Student: How does a binder grip a surface where greasy prolines, leucine and tyrosine lie among charged side chains? My target is a bacterial CatB-related O-acetyltransferase, or possibly one domain of it, and my binder is a nanobody.

Target: MEIGHNVWIGDKVTVLSGVRVGHGAVIGAGTTVTKSVPPFAIVAGSPAREIRYRFSPSVIRQMLDLSWWDWDDERIARNRAFFETSISPTDEIDLMSIVVD

Starting nanobody: QVQLQESGGGLVQPGGSLRLSCAASGFTSDIFAERWYRQAPGEEREFVAFILVNRGPTNYADSVKGRFTISRDNGKNTLYLQMNSLKPEDTAVYFCVAILISGSSSWGQGTQVTVSS

Backbone model:
């Protein structure tokens, strides 16, 4: 079992061995995870099913390009605004306008 | 490990069409998303198109929207790029990229597209 960064796991979740949970995934309470969960997916149920993604396809693409899970501590610290930004599944924003080099 | 093999590039006249293919092999069940990038000589790589593997939502660069269509045959683990109404500025090496559930990427070697009158 491998769990990525910034993953939210509800109470009473069961994750089978050999399953990978992608970065930024959300697992609803009481979920039984029988297959790997993609990055930024929201899953729930027993057995788990994909409900939706946290972000639009454009934002997901940009998150993957940024790969913030690989950033060093200094880059993370200077990008607090990026991590505090609320992004809905319908927002079409340019993450590079928020991210500080 | 995931290996990608592009094909379908070539020489085409302006206004013509090409269909690029990218066959994936290896641990293909780990592929979460795929995309096309392109790079013209002396230029940085440019995003072209993106697709989420399991649901098919797509995203395109403004420069190709309405002319290019990304698609995937999940049974064959093959990514496609249908390119219509080609222009000289579409001339570039086109790369397919697979994004794994881990967040890591695999890149193809690229296929040349040349649009010339």

Tutor: It has to cover the nonpolar patches without leaving charges buried and unpaired. Every structure and binding verdict here is a prediction from a modelled interface, not a measurement. Residues are numbered sequentially along each chain, not by an antibody scheme. Swaps are always in the nanobody, and each variant is compared with the parent sequence, the best design so far.

Student: In CDR2, L52 rests against target Y53 and I60, while in CDR3, I101 meets target S36 and P38. What do L52I and I101V do together?

Tutor: They are predicted to destabilize the complex, and the model cannot place the nanobody reliably. Both look conservative, but either a shifted branch or a lost carbon could spoil the fit.

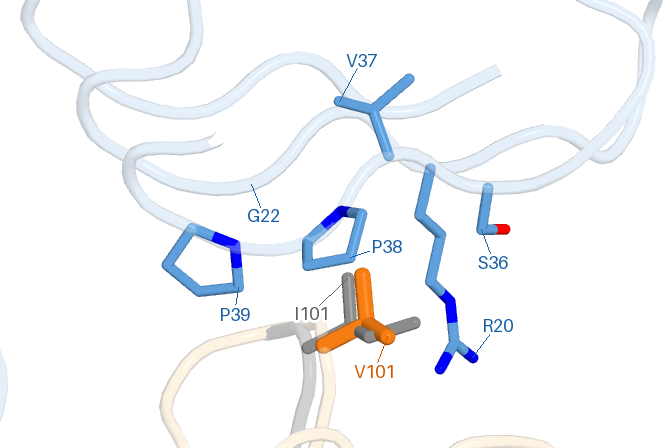
I101V near target S36 and P38, with the old side chain gray, the new one orange and target residues blue. Here and below, any dashes link polar atoms that lie close in one sampled model; the text goes by what most predictions agree on, which may be fewer bonds.

Student: What about L52G with P57V? That CDR2 proline lies against the target's own P57.

Tutor: This variant is predicted to bind more weakly, with no dependable pose. Glycine removes the side chain covering target Y53 and I60, though the valine may share the blame.

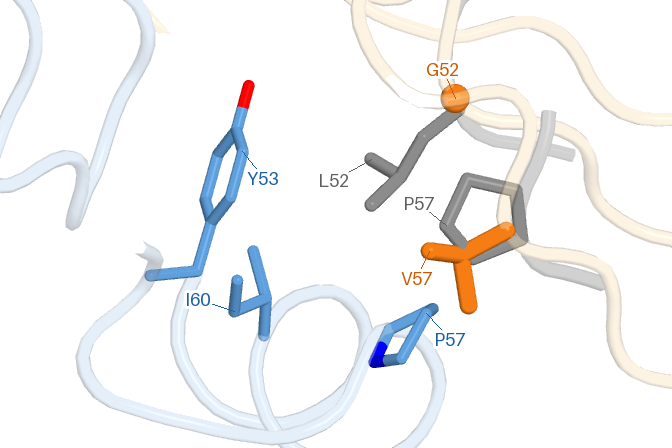
P57V and L52G beside target Y53, P57 and I60.

Student: F50 in CDR2 covers target P57, R61 and L64, and I99 in CDR3 also reaches L64. How do F50V and I99W fare?

Tutor: The variant is less likely to bind, by the model, and its placement is uncertain. Valine may leave a hollow, or tryptophan may crowd the helix.

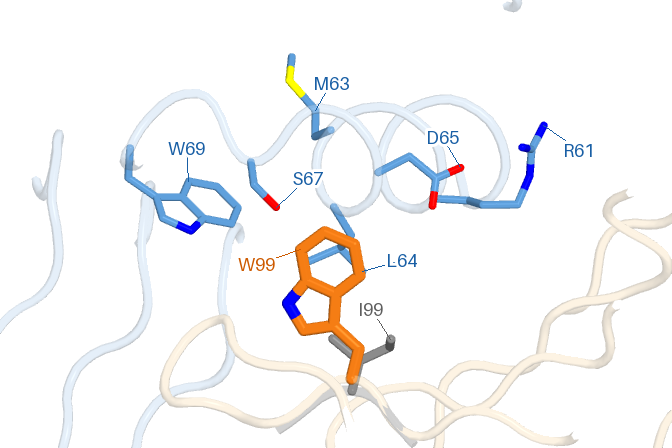
I99W overlaid on the parent's pose, near target L64, D65 and W69.

Student: F32 in CDR1 spans target P38, P39, Y53, I60 and L64. And F32L alone?

Tutor: The modelled interaction gets weaker, and no convincing arrangement emerges. Leucine is still hydrophobic, so the ring's size and flat shape probably matter.

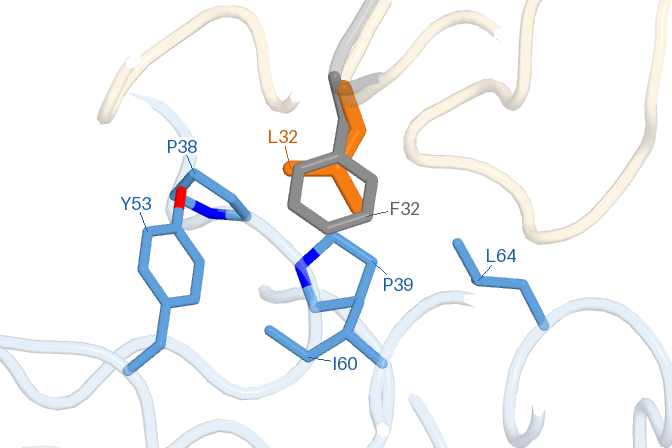
F32L overlaid on the parent's pose, among target P38, P39, Y53, I60 and L64.

Student: R55 in CDR2 forms a salt bridge with target E50. Suppose R55H comes with P57G, replacing the proline that meets target P57?

Tutor: That variant is predicted to bind far more tightly and becomes the parent sequence. H55 trades the salt bridge for contact with target Y53, while G57 only grazes target P57. Ring contact may be worth more than an exposed ion pair, or glycine may let the loop settle.

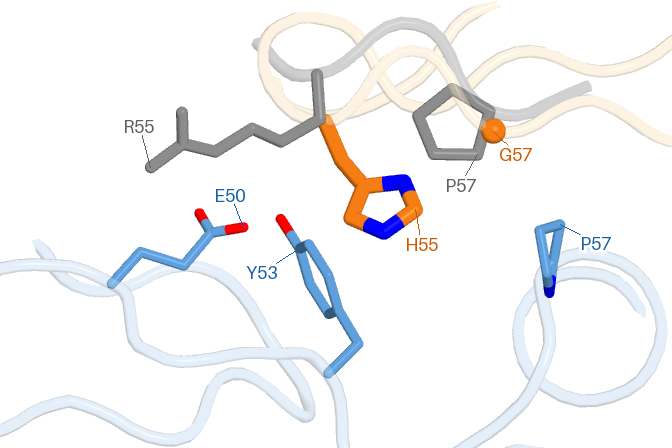
R55H and P57G with target E50, Y53 and P57.

Student: L52 now touches target Y53, P57 and I60. What does L52M do?

Tutor: The modelled interaction is about unchanged, so leucine stays. Methionine keeps the same partners, presumably because it is flexible and similar in size. Nanobody N59 shifts its packing from target P57 toward R61.

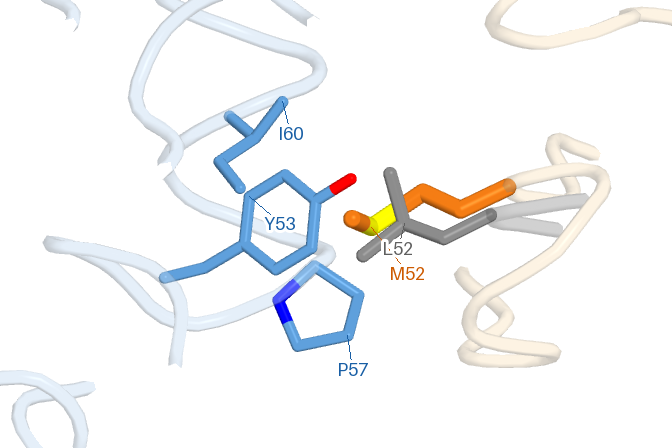
L52M against target Y53, P57 and I60.

Student: R35 in CDR1 pairs with target D65. N59 in CDR2 touches target P57 and S58 and hydrogen-bonds to R61. What about R35H with N59S?

Tutor: They are about level by the score, and neither is kept. H35 leans on target R61, and S59 still meets P57 and S58. The salt bridge and hydrogen bond both go, so they may be dispensable or offset by the new contact.

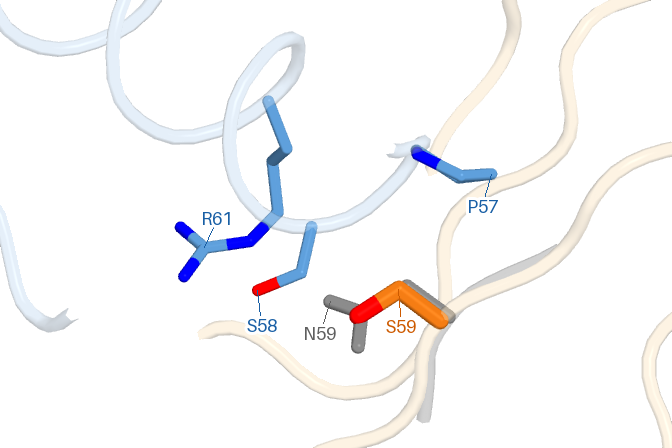
N59S beside target P57, S58 and R61.

Student: A33 in CDR1 has no lasting target contact, and H55 lies against target Y53. How do A33L and H55G turn out?

Tutor: They are predicted to destabilize the complex greatly, leaving the pose unresolved. Glycine cannot supply the ring contact, and leucine might disturb the nanobody's own packing.

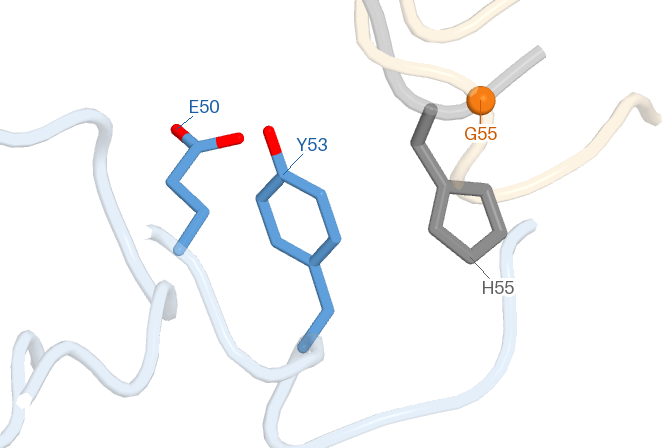
H55G with target E50 and Y53.

Student: Take F32D, L52G and S102G. F32 now covers target P38, P39 and L64, and L52 covers Y53, P57 and I60. In CDR3, S102 touches target R20 and makes a backbone hydrogen bond to H23.

Tutor: This variant is far inferior by the score, with no trustworthy pose. Putting a charge on a nonpolar patch while removing the leucine is probably costly, though no single swap is isolated.

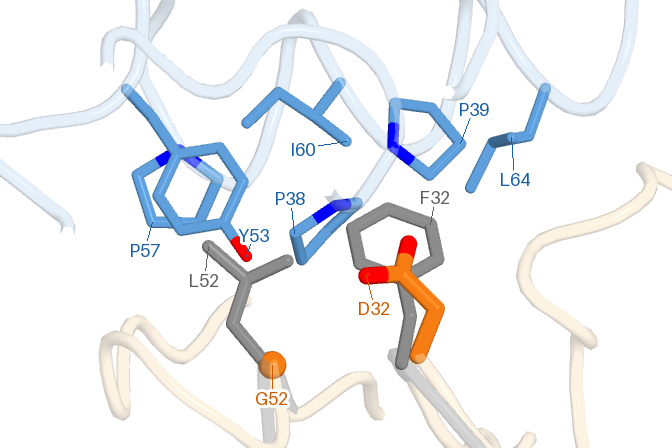
F32D and L52G overlaid on the parent's pose, near target P38, P39, Y53, I60 and L64.

Student: What if L52F and H55G, both replacing neighbours of target Y53, join S104R, at a CDR3 position without a regular target partner?

Tutor: Predicted binding is weaker. F52 retains the leucine's partners, but neither G55 nor R104 holds onto the target. Losing histidine is a plausible cause, although phenylalanine may also fit less comfortably.

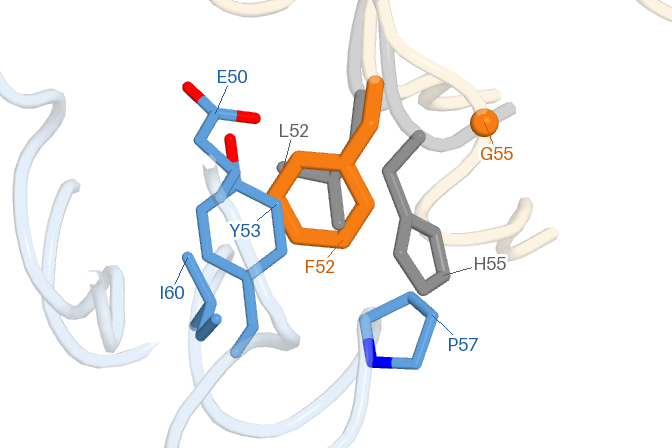
L52F and H55G near target E50, Y53, P57 and I60.

Student: Consider F32W, G57N and N59Q. F32 sits on target P38, P39 and L64, G57 skims target P57, and N59 hydrogen-bonds to target R61.

Tutor: The modelled interaction gets much weaker. Yet W32 adds target Y53 and I60, N57 meets target P57, Q59 keeps the hydrogen bond, and H55 reaches target E50. Nanobody I99 does lose target L64. The contacts don't explain so large a drop, though the bigger side chains may strain the fit.

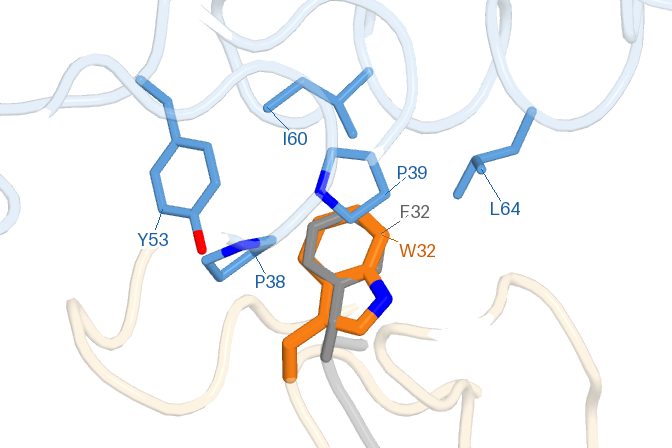
F32W among target P38, P39, Y53, I60 and L64.

Student: And L52F with S102Q, changing the leucine on target Y53, P57 and I60 and the serine by target R20 and H23?

Tutor: By the model, it is much less likely to bind, and no clear pose forms. Both variants carrying F52 lose ground, hinting that a rigid ring is unwelcome there, but neither tests it alone.

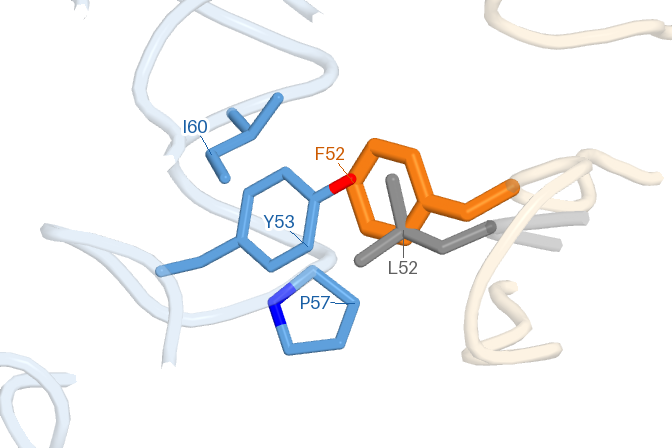
L52F beside target Y53, P57 and I60.

Student: How about R35W, T58W and N59E? R35 pairs with target D65, T58 in CDR2 brushes target P57, and N59 bonds to target R61.

Tutor: They are predicted to destabilize the complex. E59 gains a salt bridge with target R61 and a hydrogen bond to S58, while W58 still hardly reaches the target. W35 touches target L64 but gives up D65. The tryptophans' bulk may outweigh the new polar contacts.

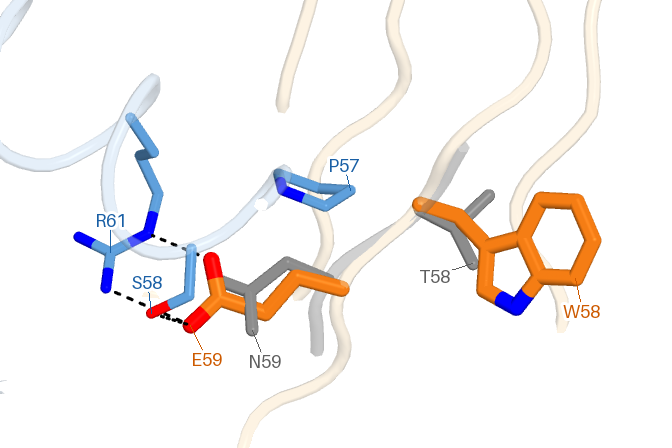
N59E and T58W near target P57, S58 and R61.

Student: In CDR3, I101 now touches target R20, S36 and P38, S102 meets R20 and H23, and G103 has no stable partner. What do I101V, S102R and G103V give?

Tutor: The modelled interaction gets stronger, and all three enter the parent sequence. V101 keeps target S36 and P38, and V103 reaches target W69. R102 loses the backbone bond and lies against target R20, despite their like charges. The new hydrophobic contact may outweigh that repulsion, but credit belongs to the set.

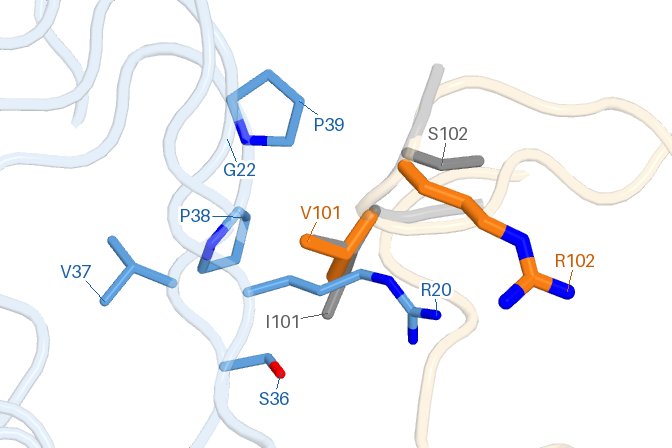
I101V and S102R near target R20, S36 and P38.

Student: D30 in CDR1 forms a salt bridge with target R20 in this parent. What happens with D30Y?

Tutor: Binding is predicted to be far weaker, and the model finds no settled pose. Aspartate plausibly offsets the positive charge where nanobody R102 approaches target R20, which a bulky, neutral tyrosine cannot do.

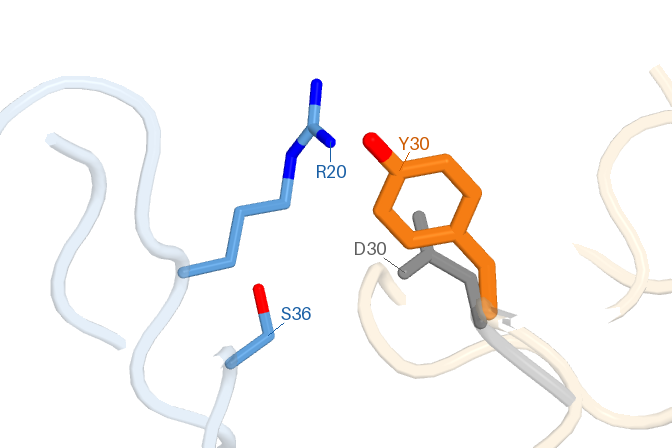
D30Y overlaid on the parent's pose, near target R20 and S36.

Student: L100 in CDR3 makes no consistent contact with the target. What about L100N?

Tutor: It is predicted to stabilize the complex and is carried forward. N100 has no steady partner either, but V103 gains target L64, and the close approach of like charges between R102 and target R20 disappears. The effect is probably indirect, through the loop's shape.

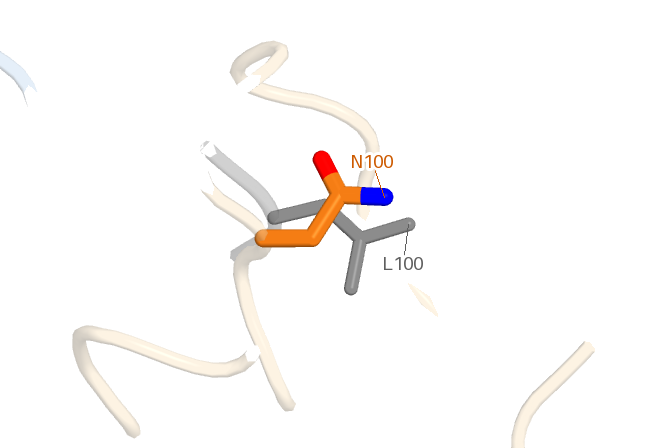
L100N, with no target residue close enough to be drawn.

Student: V101 now contacts target R20, S36 and P38. How does V101L compare?

Tutor: It is inferior by the score. Leucine holds only target P38, and the repulsion between R102 and target R20 returns. Branching next to the backbone, as in valine and isoleucine, may suit this spot better.

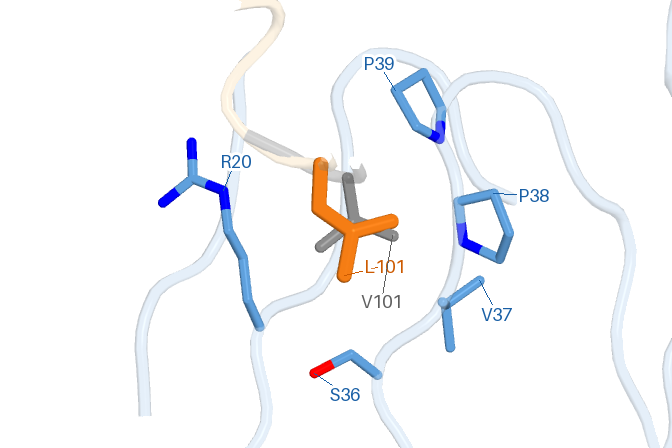
V101L near target R20, S36 and P38.

Student: V103 lies against target L64 and W69. What does V103T change?

Tutor: Predicted binding is much the same, and valine stays. Threonine keeps target W69 but loses L64, suggesting that a similarly shaped side chain suffices even with a hydroxyl.

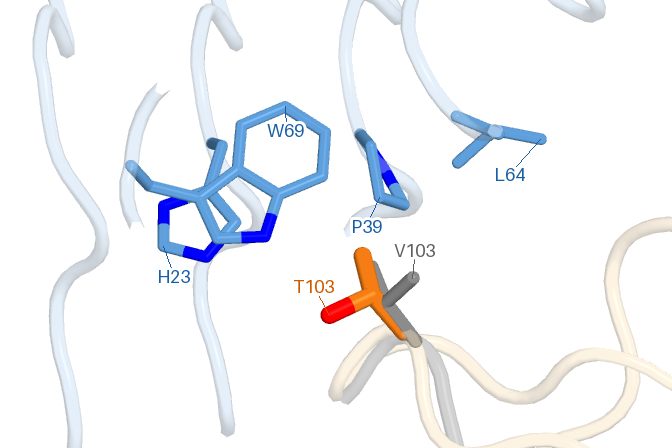
V103T with target H23, P39, L64 and W69.

Student: I99 now only grazes target L64. What if I99L accompanies V101L, replacing the valine on target R20, S36 and P38?

Tutor: The modelled interaction gets weaker. L99 makes fuller contact with target L64, but L101 again keeps only P38, and the arginines' charges draw close. That resembles V101L alone, so I99L apparently fails to rescue it.

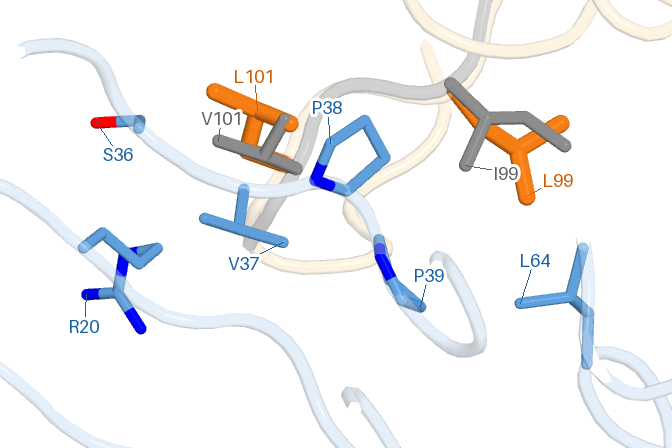
V101L and I99L near target R20, S36, P38 and L64.

Student: Which design comes out best overall?

Tutor: The one carrying R55H, P57G, L100N, I101V, S102R and G103V. It is predicted to bind far more tightly than the start, with a confidently modelled interface in which R102 forms a salt bridge with target E2.

Final nanobody: QVQLQESGGGLVQPGGSLRLSCAASGFTSDIFAERWYRQAPGEEREFVAFILVNHGGTNYADSVKGRFTISRDNGKNTLYLQMNSLKPEDTAVYFCVAINVRVSSSWGQGTQVTVSS

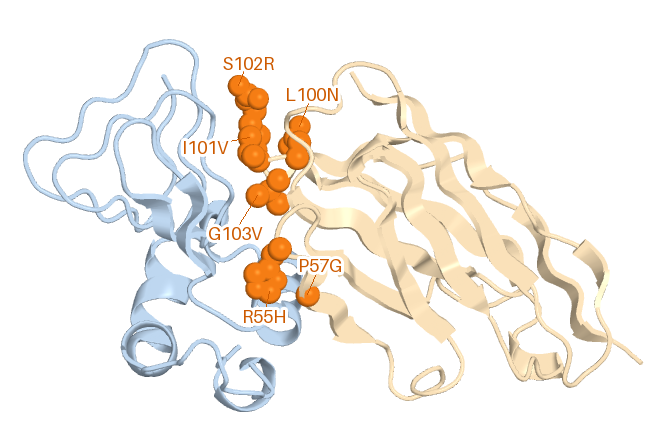
The final complex, with the target pale blue, the nanobody pale orange and side chains that differ from the start as orange spheres.

Student: So what does this target want from a binder?

Tutor: The predictions favor well-fitted nonpolar contacts. Nanobody F32 covers target P38, P39 and L64, while F47 and F50 lie along the helix bearing R61. Position 52 suits a flexible, medium-sized chain, leucine or methionine, against target Y53, P57 and I60. H55 on target Y53 is favored together with G57.

In CDR3, the model prefers asparagine over leucine at 100, valine at 101 against target S36 and P38, and valine or threonine at 103 against target W69. Among polar contacts, nanobody R35 with target D65 and N59 with target R61 seem negotiable. Keeping D30 matters more, although its salt bridge is not among the final modelled contacts.

The predictions argue against replacing F32, putting leucine at 101 or tyrosine at 30. Less certainly, since these swaps come with others, avoid glycine at 52 or 55, phenylalanine at 52, and added tryptophans. Arginine at 102 appears best suited when it can reach target E2 without bringing its charge close to that of target R20.